# Designing a nanobody against Immunity protein 8

A tryptophan on a beta strand is the landmark of this site on Immunity protein 8, from Xanthomonadaceae. The starting nanobody covers it with CDR2, CDR3 and part of its framework, and also reaches a neighbouring helix. Nothing here has been assayed: the structures and all effects on binding are a model's predictions.

Target sequence: MRYLIDLDVTTNLAAGRDIEQLLPERYEMDQLVIRYVSIERNKPNSWRVCLCEVLDNGTPGFIDIYEFEPVDPDLPFGDEWMFDSIESALKFAENALEARHDRYVNRGLIQDEFKDRYHPEW

Starting nanobody: EVQLVESGGGLVQPGGSLRLSCAASGFTISKFYMSWVRQAPGKGLEWIGTITQDGDKAYNPSLKSLVTISRDNSKNTLYLQMNSLRAEDTATYYCAASRRFVFKRNLGEFKYWGQGTTVTVSS

Here is the predicted structure of the unmutated complex.
Amino acid sequence: MRYLIDLDVTTNLAAGRDIEQLLPERYEMDQLVIRYVSIERNKPNSWRVCLCEVLDNGTPGFIDIYEFEPVDPDLPFGDEWMFDSIESALKFAENALEARHDRYVNRGLIQDEFKDRYHPEW
Amino acid sequence: EVQLVESGGGLVQPGGSLRLSCAASGFTISKFYMSWVRQAPGKGLEWIGTITQDGDKAYNPSLKSLVTISRDNSKNTLYLQMNSLRAEDTATYYCAASRRFVFKRNLGEFKYWGQGTTVTVSS
């Protein structure tokens, strides 16, 4: 697993590259809810934080969490917040969403972490 | 006794600007997440944005270009600057306070609410 160091997190966001993090899970009515956050640049001075919560629809042959069923059908793309700075976006993700500064990856890599964390026997 | 009192609403023409105020008493706003929420006639609550205890600001992406949240801790007052207003921005605007961030699926969980101030955008 290749987590971004803090400099790479800041550099990627400033360059408009998306970063993501698999968050601590929760349970809804005894069903596992997979939670992840993404951060992306919207405009040169604007960053979007998205929190996605999905049901675990995975199988050994299907780990594409971006295609998993959203927990709230009224939020099929999750919750979104906009910030005027990289620092504000990162502080929000850490303080409000349980993100950790040392667990970001480039977009597309959290699916392997999902498998390893929740389905290691696959 | 905790109170939040919004003011500054009224009639404004499309393309116009308006600054709303929310005066707080009975608590210190810098110790809370302070939010603006609006409700258009016949619609549900829509979160506008939140200023954190540290002064960082989070905005609804669909409204980000129209609004700026600020506060004056010495006056214990929250502000909402709205620019380039459109007819669809007609709504009652509320300020609200909470100890933790309130997600938009849970907007009813704010600890303190103001009574609201009405903004009408009309020719």
């Amino acid at each position: 697993m290749r987590y971004l160091i803090d400099l790479d997190v800041t550099t990627n966001l400033a360059a408009g590259r998306d970063i993501e993090q698999l968050l601590p899970e929760r349970y809804e009515m005894d069903q596992l809810v997979i939670r992840y956050v993404s951060i992306e640049r919207n405009k040169p001075n604007s960053w979007r934080v998205c929190l996605c919560e999905v049901l675990d629809n995975g199988t050994p042959g299907f780990i594409d969490i971006y295609e998993f069923e959203p927990v709230d059908p009224d939020l099929p793309f999750g919750d979104e917040w906009m910030f005027d700075s990289i620092e504000s976006a990162l502080k929000f993700a850490e303080n409000a969403l349980e993100a950790r500064h040392d667990r970001y990856v480039n977009r597309g890599l959290i699916q392997d972490e999902f498998k390893d964390r929740y389905h290691p026997e696959w | 006794e905790v109170q939040l009192v919004e003011s500054g609403g009224g009639l404004v023409q499309p393309g116009g600007s308006l600054r709303l105020s929310c005066a707080a008493s009975g608590f210190t706003i810098s110790k809370f997440y302070m939010s603006w929420v609006r409700q258009a006639p016949g619609k549900g609550l829509e979160w506008i944005g939140t200023i954190t205890q540290d002064g960082d600001k989070a905005y609804n992406p669909s409204l980000k270009s129209l609004v700026t949240i600020s506060r004056d801790n010495s006056k214990n007052t929250l502000y909402l600057q709205m620019n380039s207003l459109r007819a669809e921005d007609t709504a009652t605007y509320y300020c609200a306070a909470s100890r933790r961030f309130v997600f938009k699926r849970n907007l009813g969980e704010f600890k303190y609410w103001g009574q609201g101030t009405t903004v009408t955008v009309s020719s």

Numbering runs sequentially along each chain, without an antibody scheme. Each variant is made from and compared with the template, the best design so far.

## The target's strand and neighbouring helix

The first variant changes binder tyrosine 59 to threonine. Tyr59, in CDR2, makes a backbone-to-backbone hydrogen bond with target Met82. For this edit, the model expects binding to fall sharply. No reliable complex emerges, so there are no new contacts to read. Threonine has the same backbone groups, which suggests that the ring helps hold this segment in position.

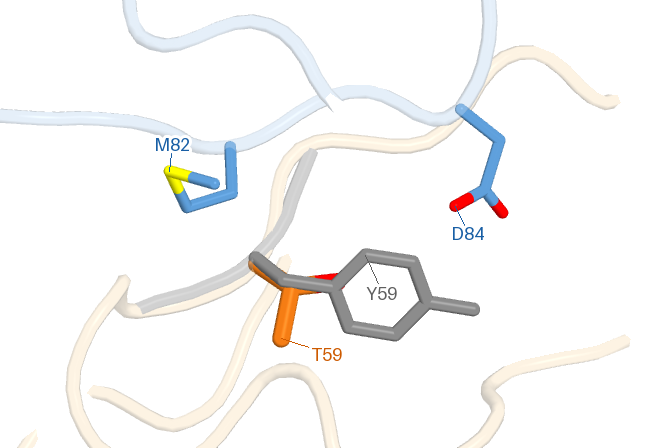
Tyrosine 59 to threonine is overlaid on the template's pose near target Met82 and Asp84, with the old side chain gray, the new one orange and target residues blue. In every panel, a dashed line is a polar contact in that particular model; the text follows the consensus of the predictions, so the two can differ.

Next, aspartate 56 to serine is paired with arginine 105 to leucine. In CDR2, Asp56 rests against and hydrogen-bonds to target Ser88 and forms a salt bridge with target Lys91. In CDR3, Arg105 pairs with target Glu53 but lies near the like charge of target Arg26. Modelled with the target, this variant seems a much weaker binder. Its placement is uncertain, and losing either salt bridge could be responsible.

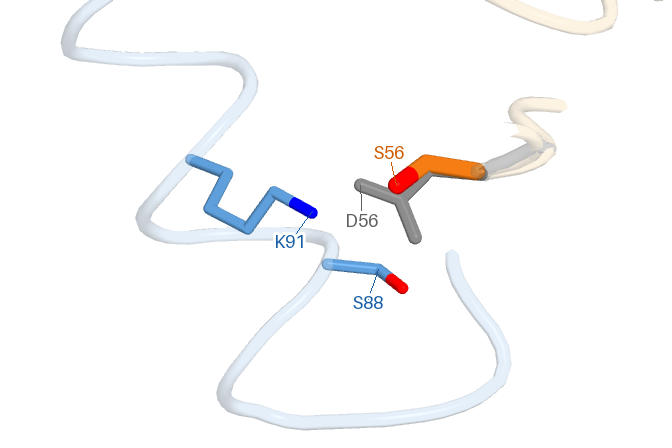
Aspartate 56 to serine is overlaid on the template's pose beside target Ser88 and Lys91.

Another variant combines phenylalanine 101 to tyrosine with lysine 111 to aspartate, both in CDR3. Phe101 packs against target Trp81, the landmark tryptophan, and Phe92, while Lys111 has no lasting target contact. The pair is expected to raise affinity, and this variant becomes the template. Tyr101 keeps both aromatic partners, hydrogen-bonds to Trp81 and reaches target Ala96. Those additions may help, but Asp111, though also out of steady contact, could contribute through charge or loop shape.

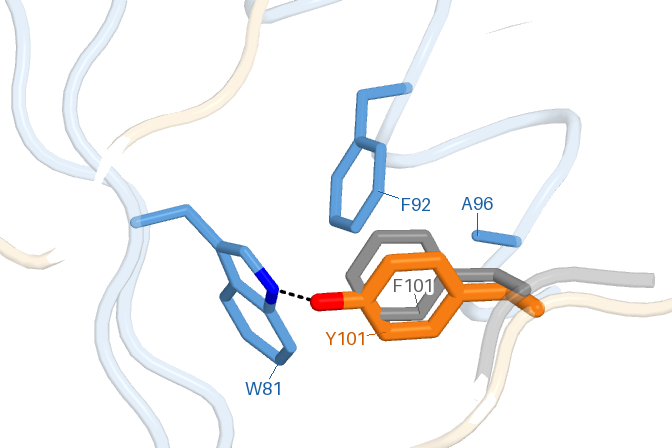
Phenylalanine 101 to tyrosine is shown with target Trp81, Phe92 and Ala96.

## Charged side chains in CDR2 and CDR3

Lysine 57 to aspartate comes together with lysine 104 to phenylalanine. Binder Lys57 only grazes target Met82 and Phe83, while Lys104 lies against target Leu75 and Asp79. For these edits, the model expects binding to fall steeply, and it cannot place the binder with confidence. Removing two positive charges and adding a negative one may suit this acidic strand poorly, though the edits cannot be judged separately.

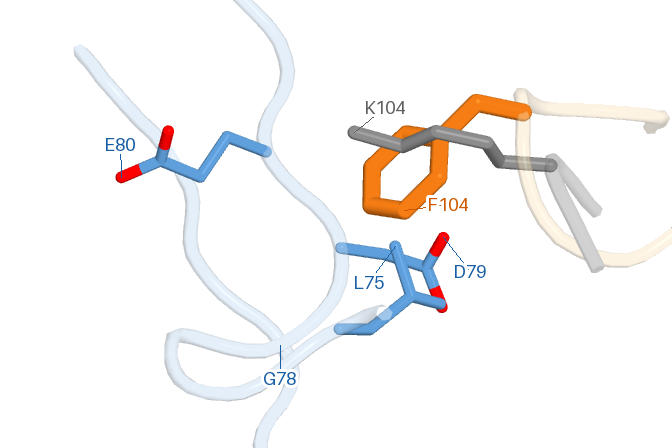
Lysine 104 to phenylalanine is overlaid on the template's pose near target Leu75, Asp79 and Glu80.

The next pair is aspartate 56 to glutamine and arginine 105 to tyrosine. Asp56 engages target Ser88 and Lys91, and in this template Arg105 bridges to target Glu53 and Asp79, still close to Arg26. The modelled variant looks far weaker as a binder, with no dependable arrangement on the target. Both replacements can hydrogen-bond but are neutral, so lost charge pairing at either position is a plausible cause.

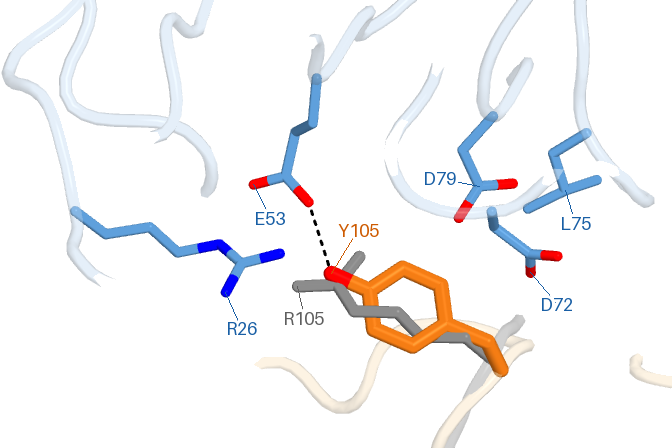
Arginine 105 to tyrosine is shown among target Arg26, Glu53, Asp72, Leu75 and Asp79.

## Around target Trp81 and Lys91

Here tyrosine 101 to phenylalanine accompanies phenylalanine 103 to glycine. Tyr101 contacts target Trp81, Phe92 and Ala96, and Phe103 sits against target Trp81 and Leu97. These edits are expected to lower affinity greatly, and the binder's position is unresolved. The first removes only a hydroxyl, while the second removes a whole ring and can loosen CDR3. Glycine is therefore the likelier cause on chemical grounds, but it is not isolated.

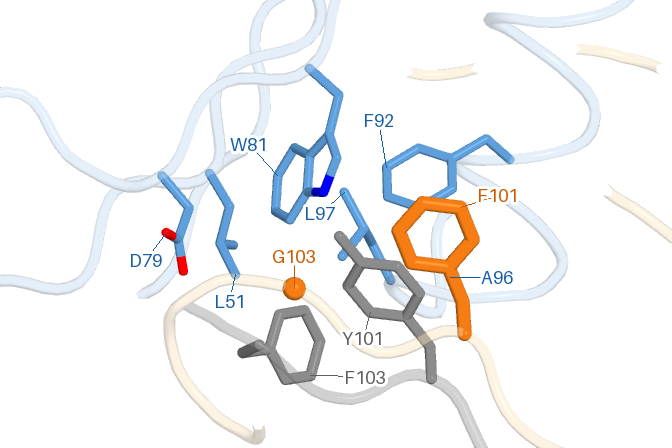
Tyrosine 101 to phenylalanine and phenylalanine 103 to glycine are shown with target Trp81, Phe92, Ala96 and Leu97.

Aspartate 56 to serine is now combined with phenylalanine 103 to arginine. The old residues meet target Ser88 and Lys91, and target Trp81 and Leu97, respectively. For this combination, the model expects a large drop in binding and offers no convincing complex. Serine gives up a salt bridge, and arginine brings a charge to a hydrophobic patch, where shedding water is costly. Either could explain the drop.

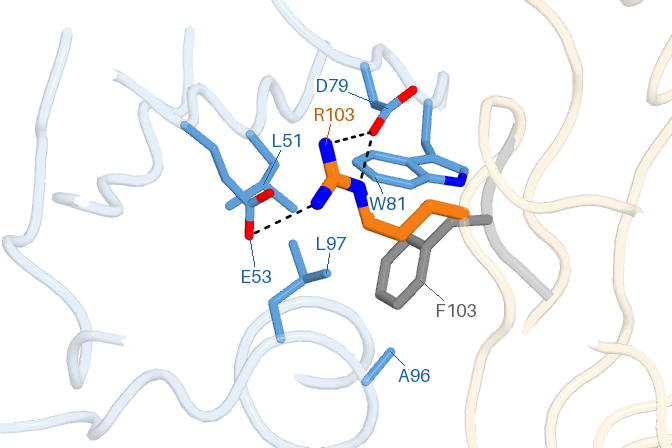
Phenylalanine 103 to arginine is shown near target Leu51, Trp81, Ala96 and Leu97.

Threonine 52 to aspartate is paired with tyrosine 101 to phenylalanine. Thr52, in CDR2, makes no consistent target contact, while Tyr101 hydrogen-bonds to target Trp81 and packs against it, Phe92 and Ala96. Modelled in complex, this variant seems a stronger binder, and both edits enter the template. Asp52 forms a salt bridge with target Lys91, joining binder Asp54 and Asp56, and Asp56 now also packs against that lysine. Phe101 keeps Trp81 and Phe92. The extra charge pairing is a reasonable explanation, although neither edit is tested alone. The tyrosine hydroxyl appears dispensable in this setting.

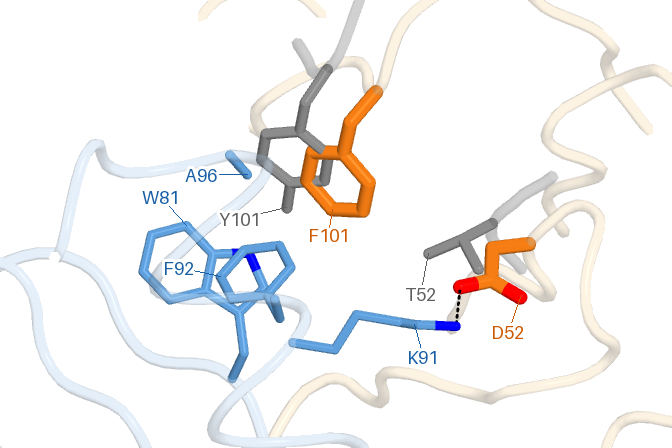
Threonine 52 to aspartate and tyrosine 101 to phenylalanine are shown with target Trp81, Lys91, Phe92 and Ala96.

## CDR2 and its CDR3 neighbours

Tyrosine 59 to phenylalanine removes the hydroxyl from the residue whose backbone pairs with target Met82. This edit is expected to leave affinity about the same, and the template keeps tyrosine. Phe59 preserves the backbone bond and adds packing against Met82. Set beside the threonine variant, this suggests that the ring matters and the hydroxyl adds little.

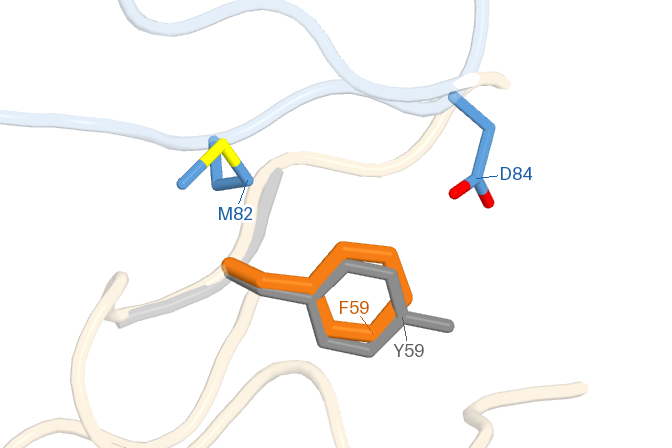
Tyrosine 59 to phenylalanine is shown beside target Met82 and Asp84.

The next variant carries aspartate 56 to lysine and tyrosine 59 to lysine. Asp56 lies against target Ser88 and pairs with Lys91, and Tyr59 holds the backbone bond to target Met82. For these edits, the model expects binding to fall heavily, and no trustworthy structure results. Lys56 probably repels target Lys91, and losing the ring at 59 may add to the cost.

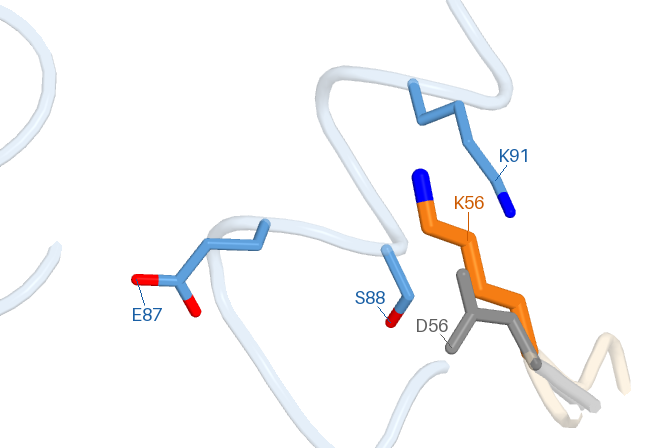
Aspartate 56 to lysine is overlaid on the template's pose near target Glu87, Ser88 and Lys91.

Aspartate 54 to glutamate comes with arginine 105 to tyrosine. Asp54 forms a salt bridge with target Lys91, while Arg105 in this template only brushes target Asp72 and Leu75. The modelled variant appears to bind much more weakly. Yet Glu54 keeps the salt bridge and Tyr105 packs against Leu75, so the contacts do not explain the loss. The longer acid may fit less comfortably, or arginine may help through longer-range attraction to the acidic surface.

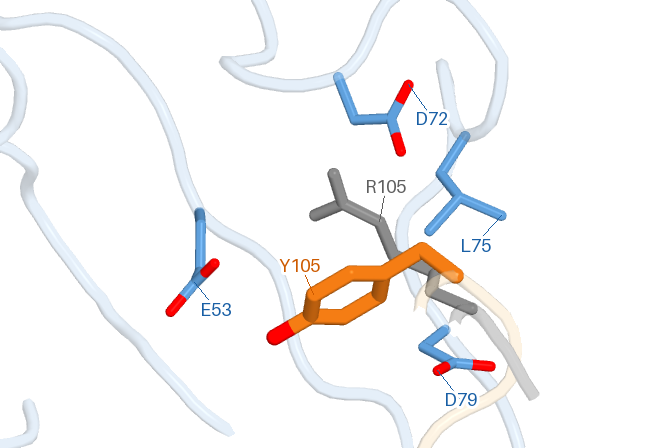
Arginine 105 to tyrosine is shown with target Glu53, Asp72, Leu75 and Asp79.

Phenylalanine 101 to serine replaces the binder ring lying against target Trp81 and Phe92. This edit is expected to lower affinity severely, and the model finds no clear way to seat the binder. As a single edit, it ties the loss to position 101. Serine is probably too small and polar to cover a surface that both phenylalanine and tyrosine can reach.

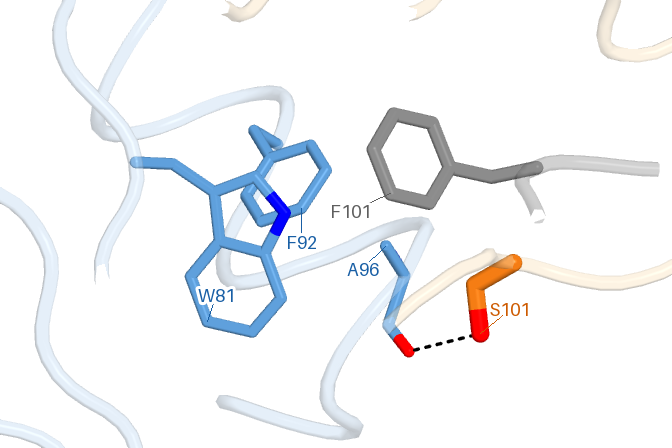
Phenylalanine 101 to serine is shown with target Trp81, Phe92 and Ala96.

## Alongside target Met82 and Phe83

Aspartate 54 to serine is combined with tyrosine 59 to isoleucine. Asp54 pairs with target Lys91, and Tyr59 with the backbone of target Met82. For this pair, the model expects far weaker binding and leaves the complex poorly defined. Serine cannot keep the salt bridge, and branched isoleucine may be a poor substitute for a flat ring, but their shares of the loss are unknown.

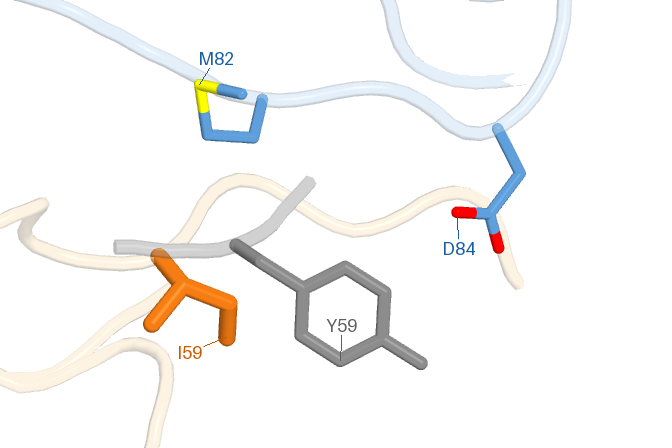
Tyrosine 59 to isoleucine is shown beside target Met82 and Asp84.

Alanine 58 to tyrosine changes a CDR2 residue that rests against target Phe83. Modelled with the target, this variant seems a far weaker binder and has no well-supported orientation. The likely reason is crowding, since a space that suits a methyl group may have no room for a ring.

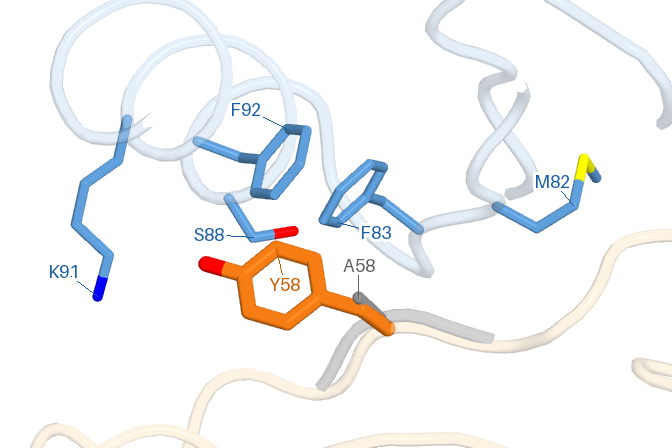
Alanine 58 to tyrosine is overlaid on the template's pose near target Met82, Phe83, Ser88, Lys91 and Phe92.

Lysine 57 to valine alters the adjacent binder residue, which only skims target Met82 and Phe83. This edit is expected to raise affinity, and it is carried forward. Val57 touches the same residues just as lightly, so direct contacts do not account for the gain. Valine favors an extended backbone and may steady the segment running alongside the target's strand.

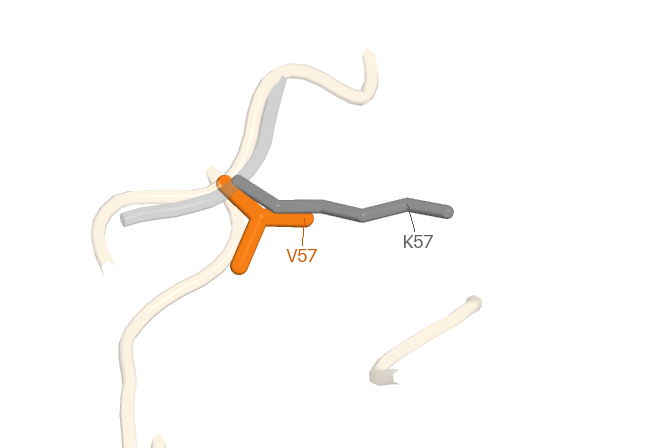
Lysine 57 to valine is shown with no target residue close enough to be drawn.

## The interface as a whole

The valine variant is the best design overall, with predicted binding far better than the start's. Its net edits are threonine 52 to aspartate, lysine 57 to valine and lysine 111 to aspartate.

Final nanobody: EVQLVESGGGLVQPGGSLRLSCAASGFTISKFYMSWVRQAPGKGLEWIGTIDQDGDVAYNPSLKSLVTISRDNSKNTLYLQMNSLRAEDTATYYCAASRRFVFKRNLGEFDYWGQGTTVTVSS

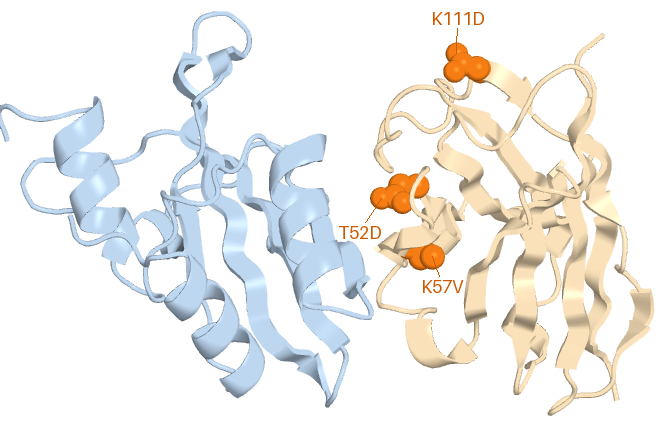
The final complex has the target in pale blue and the binder in pale orange, with side chains that differ from the start as orange spheres.

The predictions favor a binder that surrounds target Trp81 with hydrophobic side chains: framework Trp47 and Pro61, a small Ala58, and rings at 101 and 103. The case for the ring is direct at 101 but rests on paired edits at 103. Along the strand, they favor valine at 57 and tyrosine or phenylalanine at 59, with its backbone bonded to target Met82.

They also favor matching charges, with binder aspartates 52, 54 and 56 around target Lys91, and binder Lys64 and Lys104 paired with target Asp84 and Asp79, respectively. Arg105 is worth keeping despite its shifting contacts, since every variant replacing it is predicted to bind much more weakly, though always alongside another edit. On these predictions, avoid a bulky ring at 58, stripping the rings from 59, 101 or 103, and neutralizing or reversing the acids that face target Lys91.